# Designing a minibinder against a NifU family protein

The target is a NifU family protein from Ignavibacteriota, and the sequence used here may be just one domain of it.

Target sequence: MLPIHTTIISDEQLFDEVRQTIETEVREYIERDGGKITLKAVENGVVIVELSGACTHCSASDVTLKAGVERILRKKIPSVKSVKLNTA

The site is a mostly helical surface with a neighbouring loop, offering a mix of nonpolar and charged side chains. The binder is a 79-residue helical miniprotein.

Starting binder: SFNYYMRKYGPGMGFQGYVIMYDAEDVIKEAEEKGTPETIEKVKEAIDEAIKENDKLLSEKDKEMLREFKEEVLEDLQN

Predicted complex (target, then binder):
């Protein structure tokens, strides 16, 4: 039986919060560097994104971009545990 | 006040530089609230450390912009 009085929100509600945060805090800066971010899913506090990035101003890999996105999301949304890249 | 810095230094900053500015928000807000030399020194140290730790990920332009951001924040906190 899961605790019901915690600060944990539903995956659907968390998806909406993450989507809004990406749109307001993240997308502009990733797209300015020539990249692209797509929110794919949120499962049990794990945010799954698709990142593609041609960083014209730095040598950042998709792993480095994911780390920055993770820092922003976790700061704004305490229920976010981690960010994972969506791989086939 | 923090939104001011993001609007001024964000355009032209790469994503890693933006992340560094974003990470500094809490320490800047604490210094704005308390105004003590200790909290202001924390701001300087946090930004300096972030630039050093991310040296390979930051262009020289981004480093220059982050130093300008740092100096303006520190000036505002001391006035």
């Amino acid at each position: 039986m899961l605790p019901i009085h915690t600060t944990i929100i539903s995956d659907e509600q968390l998806f909406d919060e993450v989507r809004q945060t990406i749109e307001t805090e993240v997308r502009e800066y990733i797209e300015r560097d020539g990249g692209k971010i797509t929110l794919k899913a949120v499962e049990n506090g794990v945010v799954i994104v698709e990142l593609s990035g041609a960083c014209t101003h730095c040598s950042a890999s998709d792993v480095t971009l994911k780390a920055g996105v993770e820092r922003i999301l976790r700061k704004k949304i305490p229920s976010v545990k981690s960010v994972k890249l969506n791989t086939a | 006040s923090f939104n001011y810095y993001m609007r001024k230094y964000g355009p032209g900053m790469g994503f890693q530089g933006y992340v560094i500015m974003y990470d500094a928000e809490d320490v800047i807000k604490e210094a704005e609230e308390k105004g003590t030399p200790e909290t202001i020194e924390k701001v300087k140290e946090a930004i300096d450390e972030a630039i050093k730790e991310n040296d390979k990920l930051l262009s020289e332009k981004d480093k220059e912009m982050l130093r300008e951001f740092k100096e303006e924040v520190l000036e505002d906190l001391q006035n």

Every verdict on binding comes from a predicted interface, so structures and outcomes alike are computed, not measured. Each design is built on and compared with the best one so far, which I call the template. Residues belong to the binder unless marked as the target's.

## Design 1: p.Leu57Asn

Leu57, in the third helix, rests against target Thr64. Grafting p.Leu57Asn onto the template leaves its predicted grip about the same, so the template stays. Asn57 only grazes target Ser59 and Thr64, which suggests the leucine contact contributes little at this stage.

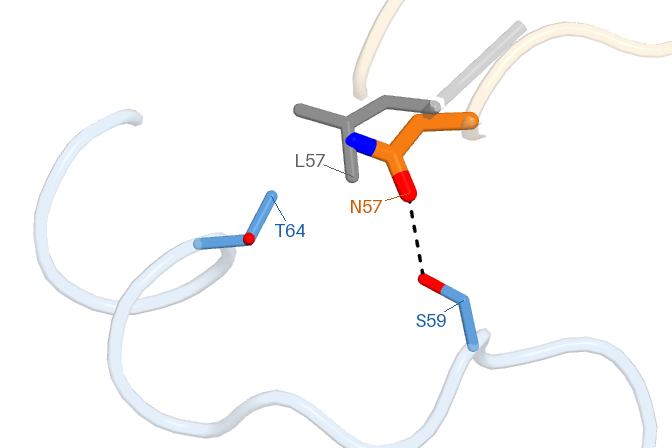
Position 57 with p.Leu57Asn near target Ser59 and Thr64, showing the old side chain in gray, the new one in orange and target residues in blue. Dashes in these pictures mark polar contacts in a single prediction; the text counts only contacts that most of the models share.

## Design 2: p.Phe15Leu and p.Tyr22Gln

Both positions are in the second helix. Phe15 sits against target Tyr29, Ile30, Leu65, Gly68, Val69 and Ile72, with a backbone hydrogen bond to target Asp33. Tyr22 lies on target Ile72, Lys75 and Lys76, with a backbone hydrogen bond to that Lys75. Checked in silico, the pair looks like an upgrade and becomes the template.

Leu15 gives up target Val69 and Ile72 but keeps the rest. Gln22 trades packing on target Lys76 for a hydrogen bond to it. Elsewhere, Leu57 picks up target Ala60, and Asp26 loses its salt bridge to target Lys75. Leucine may fit the nonpolar patch more comfortably, and an amide may suit the lysines, but the credit cannot be divided.

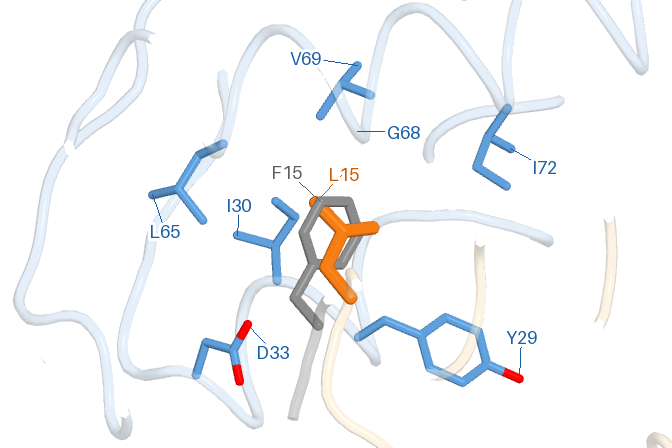
The p.Phe15Leu substitution among target Tyr29, Ile30, Asp33, Leu65, Gly68, Val69 and Ile72.

## Design 3: p.Asp62Tyr

Asp62, in the fourth helix, has no consistent contact with the target. Against the template, p.Asp62Tyr is predicted to bind worse and is dropped. The model no longer places the binder with confidence. No lost contact explains this, though removing a negative charge near target Arg32 could matter.

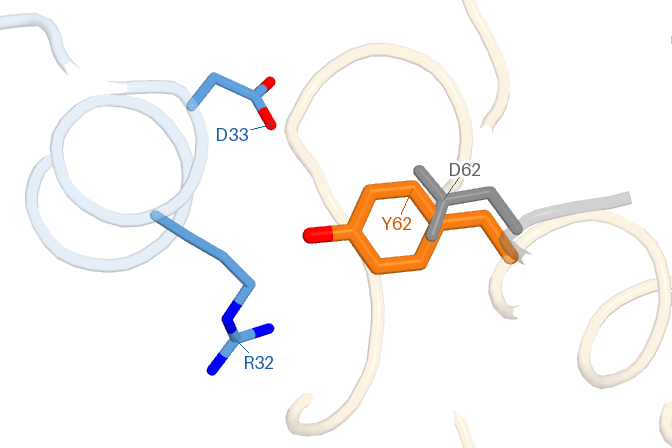
The p.Asp62Tyr substitution with target Arg32 and Asp33.

## Design 4: p.Gly14Asn and p.Gln22Tyr

Gly14, in the loop before the second helix, brushes target Tyr29 and Asp33. Gln22 contacts target Ile72 and Lys75 and hydrogen-bonds to target Lys75 and Lys76. Given these substitutions, the model expects diminished binding, and the template stands. No reliable pose emerges. Tyrosine at 22 was compatible with the starting pose, so I suspect the loss of a flexible glycine, although neither change is isolated.

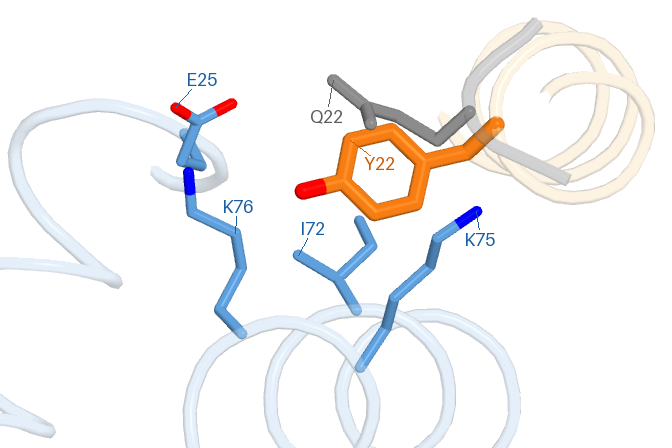
The p.Gln22Tyr substitution beside target Glu25, Ile72, Lys75 and Lys76.

## Design 5: p.Met13Ser and p.Lys61Phe

Met13, in the same loop, leans on target Tyr29, while Lys61 in the fourth helix has no steady partner. Grafting both substitutions onto the template greatly loosens its predicted grip, so neither is kept. The placement becomes uncertain. Serine offers the tyrosine ring little nonpolar surface, and phenylalanine adds bulk at a previously charged position; either could be responsible.

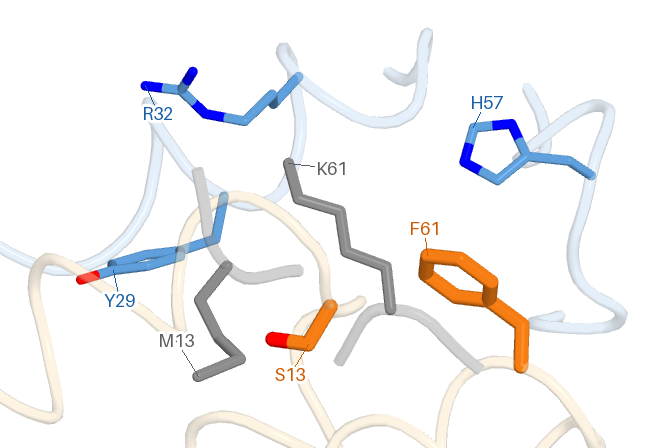
The p.Met13Ser and p.Lys61Phe substitutions with target Tyr29, Arg32 and His57.

## Design 6: p.Glu25Val and p.Lys61Glu

The binder's Glu25, in the second helix, forms a salt bridge with target Lys75, and Lys61 again has no regular contact. In silico, this looks like a major downgrade and is discarded. There is no trustworthy pose to inspect. Valine cannot pair with lysine and favors helices less than glutamate does, but the charge reversal at 61 may also contribute.

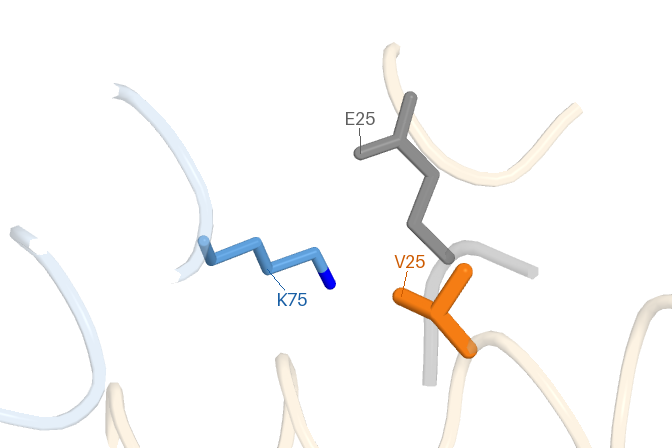
The p.Glu25Val substitution next to target Lys75.

## Design 7: p.Asp23Asn and p.Ser59Glu

Asp23, in the second helix, lies against target Arg71 and forms a salt bridge with it. Ser59, in the loop after the third helix, skims target His57. The prediction comes out far worse than for the template, which stays. The model cannot settle on a binding mode. Asparagine keeps aspartate's shape without its charge, making the lost salt bridge a plausible cause, though Glu59 confounds the test.

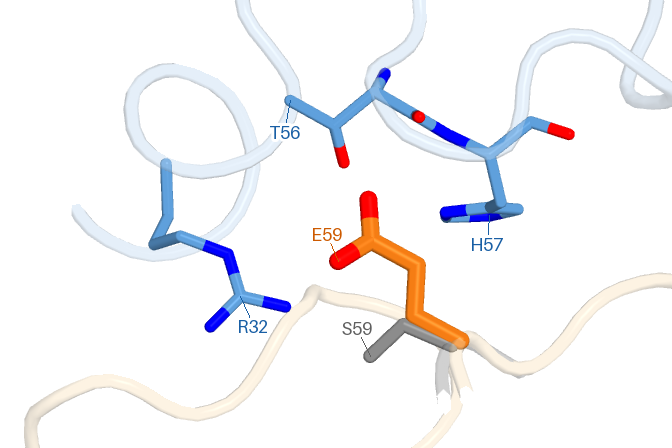
The p.Ser59Glu substitution laid onto the earlier design's pose, near target Arg32, Thr56 and His57.

## Design 8: p.Gly10Ala and p.Met13Ile

Gly10, in the first helix, makes only glancing contact with target Tyr29, the ring that Met13 rests on. Given this pair, the model expects improved binding, and it becomes the template.

Ala10 and Ile13 both nestle against that ring, while Tyr18 loses its hydrogen bond to the backbone of target Glu25. Alanine adds a methyl group and generally stabilizes helices, and isoleucine is nonpolar but less floppy than methionine. Together they probably make a firmer seat for the tyrosine.

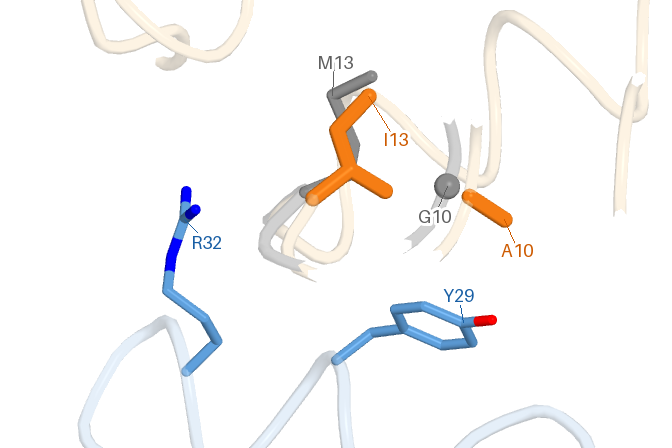
The p.Gly10Ala and p.Met13Ile substitutions beside target Tyr29 and Arg32.

## Design 9: p.Leu15Ile and p.Tyr18Leu

Leu15 covers target Tyr29, Ile30, Leu65 and Gly68. Tyr18, a turn along the second helix, contacts target Tyr29 and Ile72 and hydrogen-bonds to target Glu25. Grafting in these substitutions sharply weakens the predicted grip, and both are rejected. No dependable pose remains. Isoleucine branches close to the backbone and may fit poorly at 15, while leucine at 18 lacks both the ring and the hydroxyl.

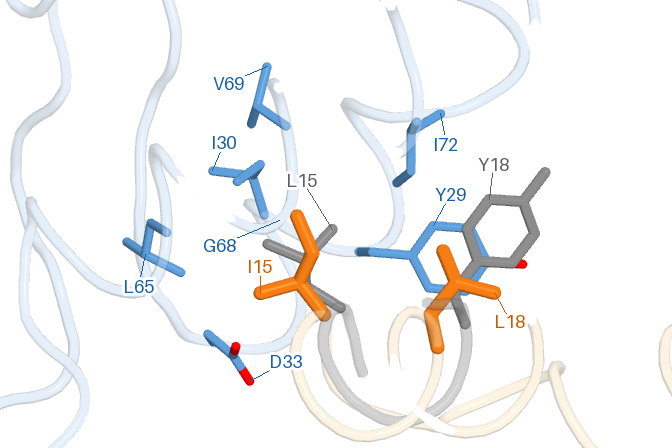
The p.Leu15Ile and p.Tyr18Leu substitutions with target Tyr29, Ile30, Asp33, Leu65, Gly68, Val69 and Ile72.

## Design 10: p.Ser59Gln

In the current template, Ser59 just reaches target Arg32. Checked in silico, p.Ser59Gln looks like an upgrade and is carried forward. Gln59 hydrogen-bonds to target Asp33. This is a lone substitution, so it earns the credit, most likely because a longer, neutral side chain can donate a hydrogen bond across a gap that serine cannot span.

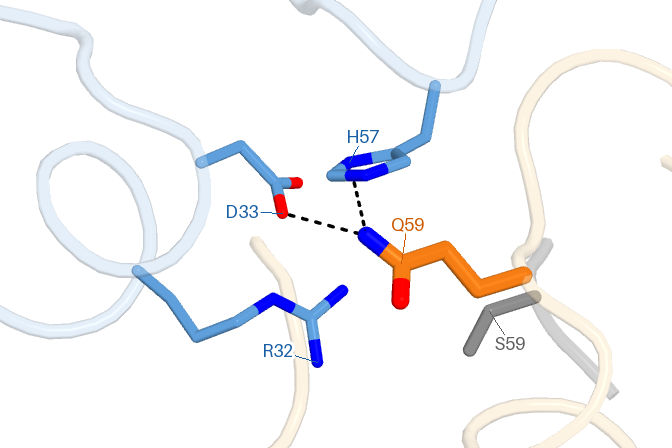
The p.Ser59Gln substitution near target Arg32, Asp33 and His57.

## Design 11: p.Ile13Val and p.Tyr18Phe

Ile13 and Tyr18 both touch target Tyr29, and Tyr18 also contacts target Ile72 and hydrogen-bonds to target Glu25. Relative to the template, predicted binding is far worse, so the pair is dropped. The docking becomes unreliable. Although both changes are conservative, valine shortens the reach toward the target's ring and phenylalanine removes the hydrogen-bonding hydroxyl, so either might matter.

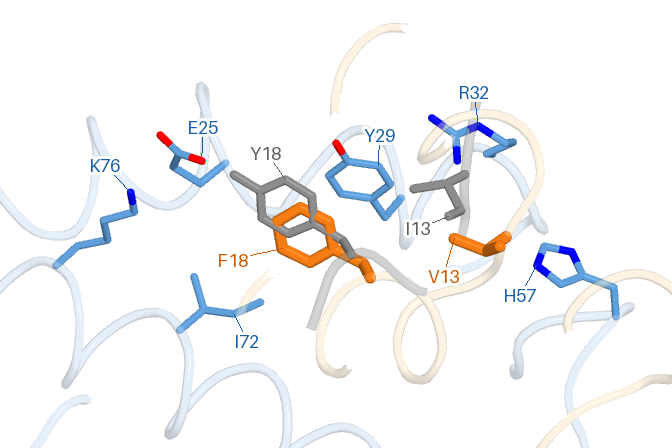
The p.Ile13Val and p.Tyr18Phe substitutions with target Glu25, Tyr29, Arg32, His57, Ile72 and Lys76.

## Design 12: p.Leu15Pro and p.Gln59Lys

Besides its nonpolar contacts, Leu15 now shares a backbone-to-backbone hydrogen bond with target Tyr29. Gln59 bonds to target Asp33. Given these substitutions, the model expects greatly diminished binding, and the template stands. It finds no convincing pose. Proline has no backbone NH to donate and cannot fill leucine's space, while lysine could be repelled by target Arg32; their effects are not separable.

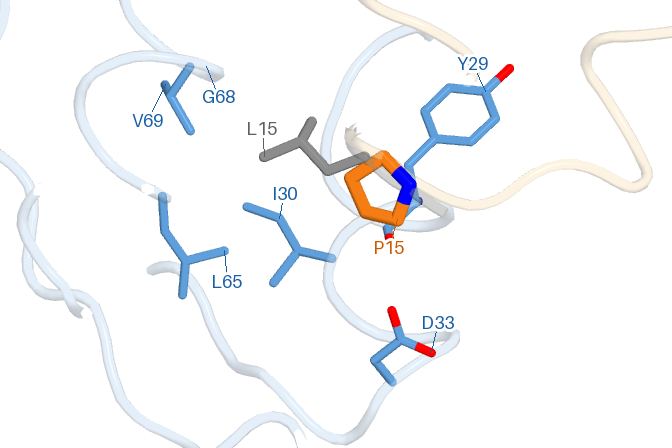
The p.Leu15Pro substitution laid onto the earlier design's pose, among target Tyr29, Ile30, Asp33, Leu65, Gly68 and Val69.

## Design 13: p.Asp23Gly

Asp23 still holds target Arg71 through close contact and a salt bridge. Grafting p.Asp23Gly onto the template loosens its predicted grip drastically, and it is not kept. Gly23 hardly meets the arginine. This isolates position 23 and fits the idea that its charge matters, although glycine may also destabilize the helix.

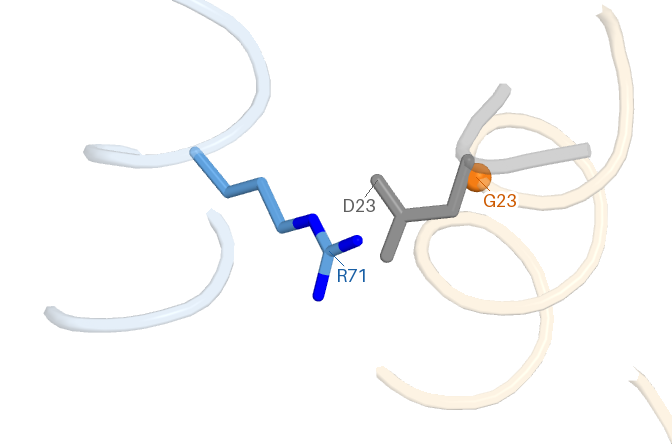
The p.Asp23Gly substitution opposite target Arg71.

## Design 14: p.Val19His

Val19, in the second helix, tucks against target Gly68, Arg71 and Ile72. In silico, p.Val19His looks like a severe downgrade, so valine stays. The model loses confidence in the complex. A target glycine lets the binder's helix approach closely, and a larger, polar ring probably does not fit that space.

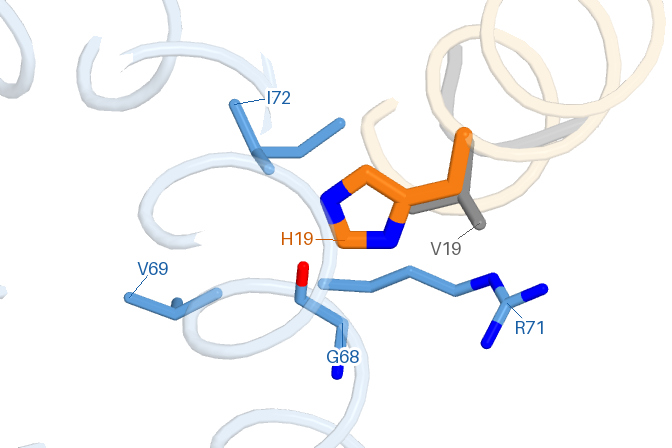
The p.Val19His substitution laid onto the earlier design's pose, against target Gly68, Val69, Arg71 and Ile72.

## Design 15: p.Tyr18Phe and p.Asp62Asn

Tyr18 links to target Glu25, Tyr29 and Ile72, and in this template Asp62 forms a salt bridge with target Arg32. The prediction is far worse than the template's, and both substitutions are discarded. The binder has no well-defined position. Each change preserves shape but removes a polar interaction, and p.Tyr18Phe has now appeared in two steep losses without being tested alone.

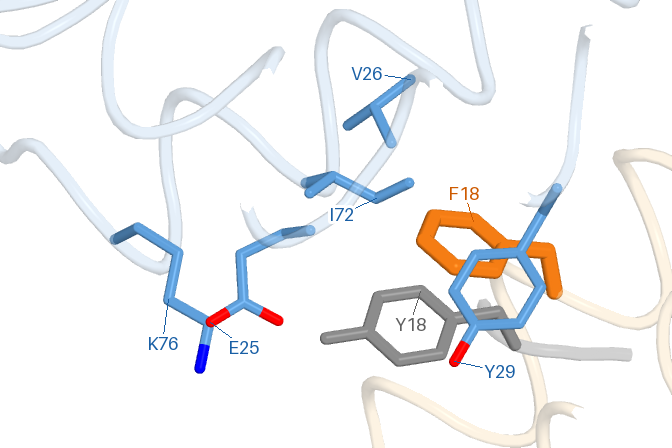
The p.Tyr18Phe substitution with target Glu25, Val26, Tyr29, Ile72 and Lys76.

## Design 16: p.Gly14Leu and p.Val19Ile

Gly14 lightly touches target Tyr29, Arg32 and Asp33, while Val19 sits on target Gly68, Arg71 and Ile72. Given this pair, the model expects much weaker binding, and the template is retained. No credible pose is found. Both substitutions add bulk close to the target, so crowding at either position is a reasonable guess.

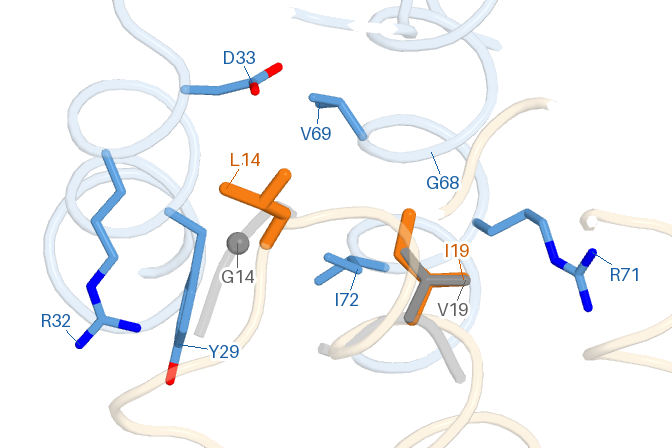
The p.Gly14Leu and p.Val19Ile substitutions with target Tyr29, Arg32, Asp33, Gly68, Val69, Arg71 and Ile72.

## Design 17: p.Gly14Asn and p.Gln22His

Gly14 has the same light contacts, and Gln22 lies on target Ile72 and Lys75, with a backbone hydrogen bond to the latter. Grafting these substitutions in greatly reduces the predicted grip, so they are dropped.

His22 preserves glutamine's contacts, and Asn14 only brushes target Asp33. Ile13 gains a backbone hydrogen bond to target Arg32 and the binder's Glu25 settles against target Lys75, but Gln59 loses its bond to target Asp33. These shifts hardly explain so large a drop. Every replacement of Gly14 has accompanied a loss, hinting that the loop needs glycine's backbone freedom.

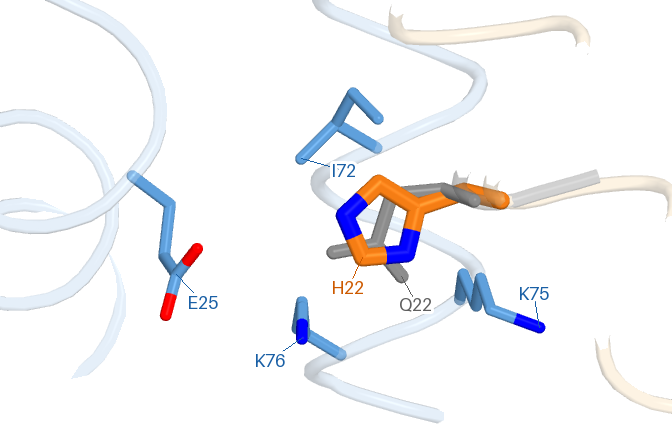
The p.Gln22His substitution beside target Glu25, Ile72, Lys75 and Lys76.

## Design 18: p.Leu15Met

Leu15 contacts target Tyr29, Ile30, Leu65 and Gly68 and shares a backbone hydrogen bond with that tyrosine. Checked in silico, p.Leu15Met looks like a wash, so leucine stays.

Met15 keeps the packing and extends it to target Val69, while its backbone now bonds to target Asp33 instead. Tyr18 gains packing and a backbone hydrogen bond at target Glu25, but Gln59 lets go of target Asp33. The patch apparently accepts another flexible nonpolar side chain, with gains and losses roughly cancelling.

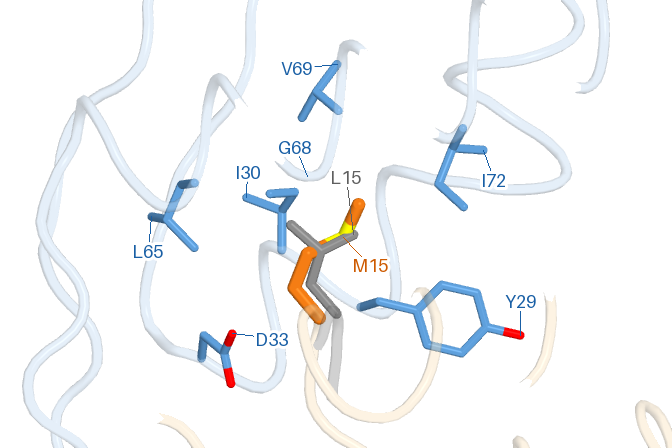
The p.Leu15Met substitution among target Tyr29, Ile30, Asp33, Leu65, Gly68, Val69 and Ile72.

## Design 19: p.Asp23Asn and p.Lys56Glu

Asp23 pairs with target Arg71, and Lys56, in the third helix, grazes target Cys58 and Ser59. Against the template, predicted binding is far worse, and the pair is rejected. The pose is unresolved. The charge reversal at 56 may contribute, but every design that removes the charge at 23 fares badly, which points toward the salt bridge.

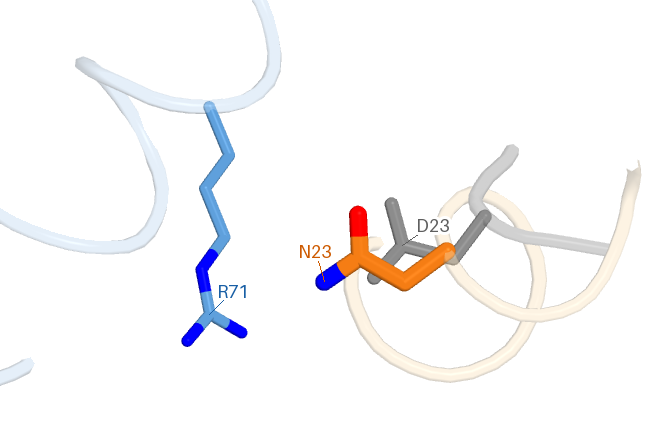
The p.Asp23Asn substitution opposite target Arg71.

## The best design and what the target wants

Design 10 is the best overall, carrying p.Gly10Ala, p.Met13Ile, p.Phe15Leu, p.Tyr22Gln and p.Ser59Gln. Its modelled interface is confident, and its predicted binding is far better than that of the starting binder.

Final sequence: SFNYYMRKYAPGIGLQGYVIMQDAEDVIKEAEEKGTPETIEKVKEAIDEAIKENDKLLQEKDKEMLREFKEEVLEDLQN

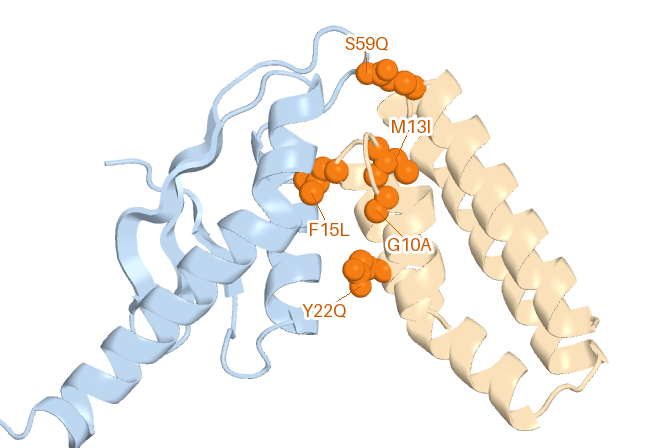
The whole final complex, with the target in pale blue, the binder in pale orange and side chains that differ from the start as orange spheres.

The predictions favor a closely fitted nonpolar center built around the binder's second helix. Position 15 takes leucine or methionine against target Tyr29, Ile30, Leu65 and Gly68, and position 19 suits a small valine over that glycine. Ala10, Ile13 and Tyr18 surround target Tyr29, with the Tyr18 hydroxyl available to target Glu25.

Around that center, they favor matched polar partners: Asp23 for target Arg71, the binder's Glu25 for target Lys75, Asp62 for target Arg32, and a neutral Gln59 for target Asp33. Gln22 sits well along target Ile72 and Lys75, while position 57 appears more forgiving.

The changes to avoid are removing those acidic side chains, enlarging position 19, replacing Gly14 or Tyr18, shrinking position 13, and putting proline or isoleucine at 15. The evidence is most direct at positions 19, 23, 59 and 62, where lone substitutions shift the prediction; most of the other preferences rest on paired changes and are less certain.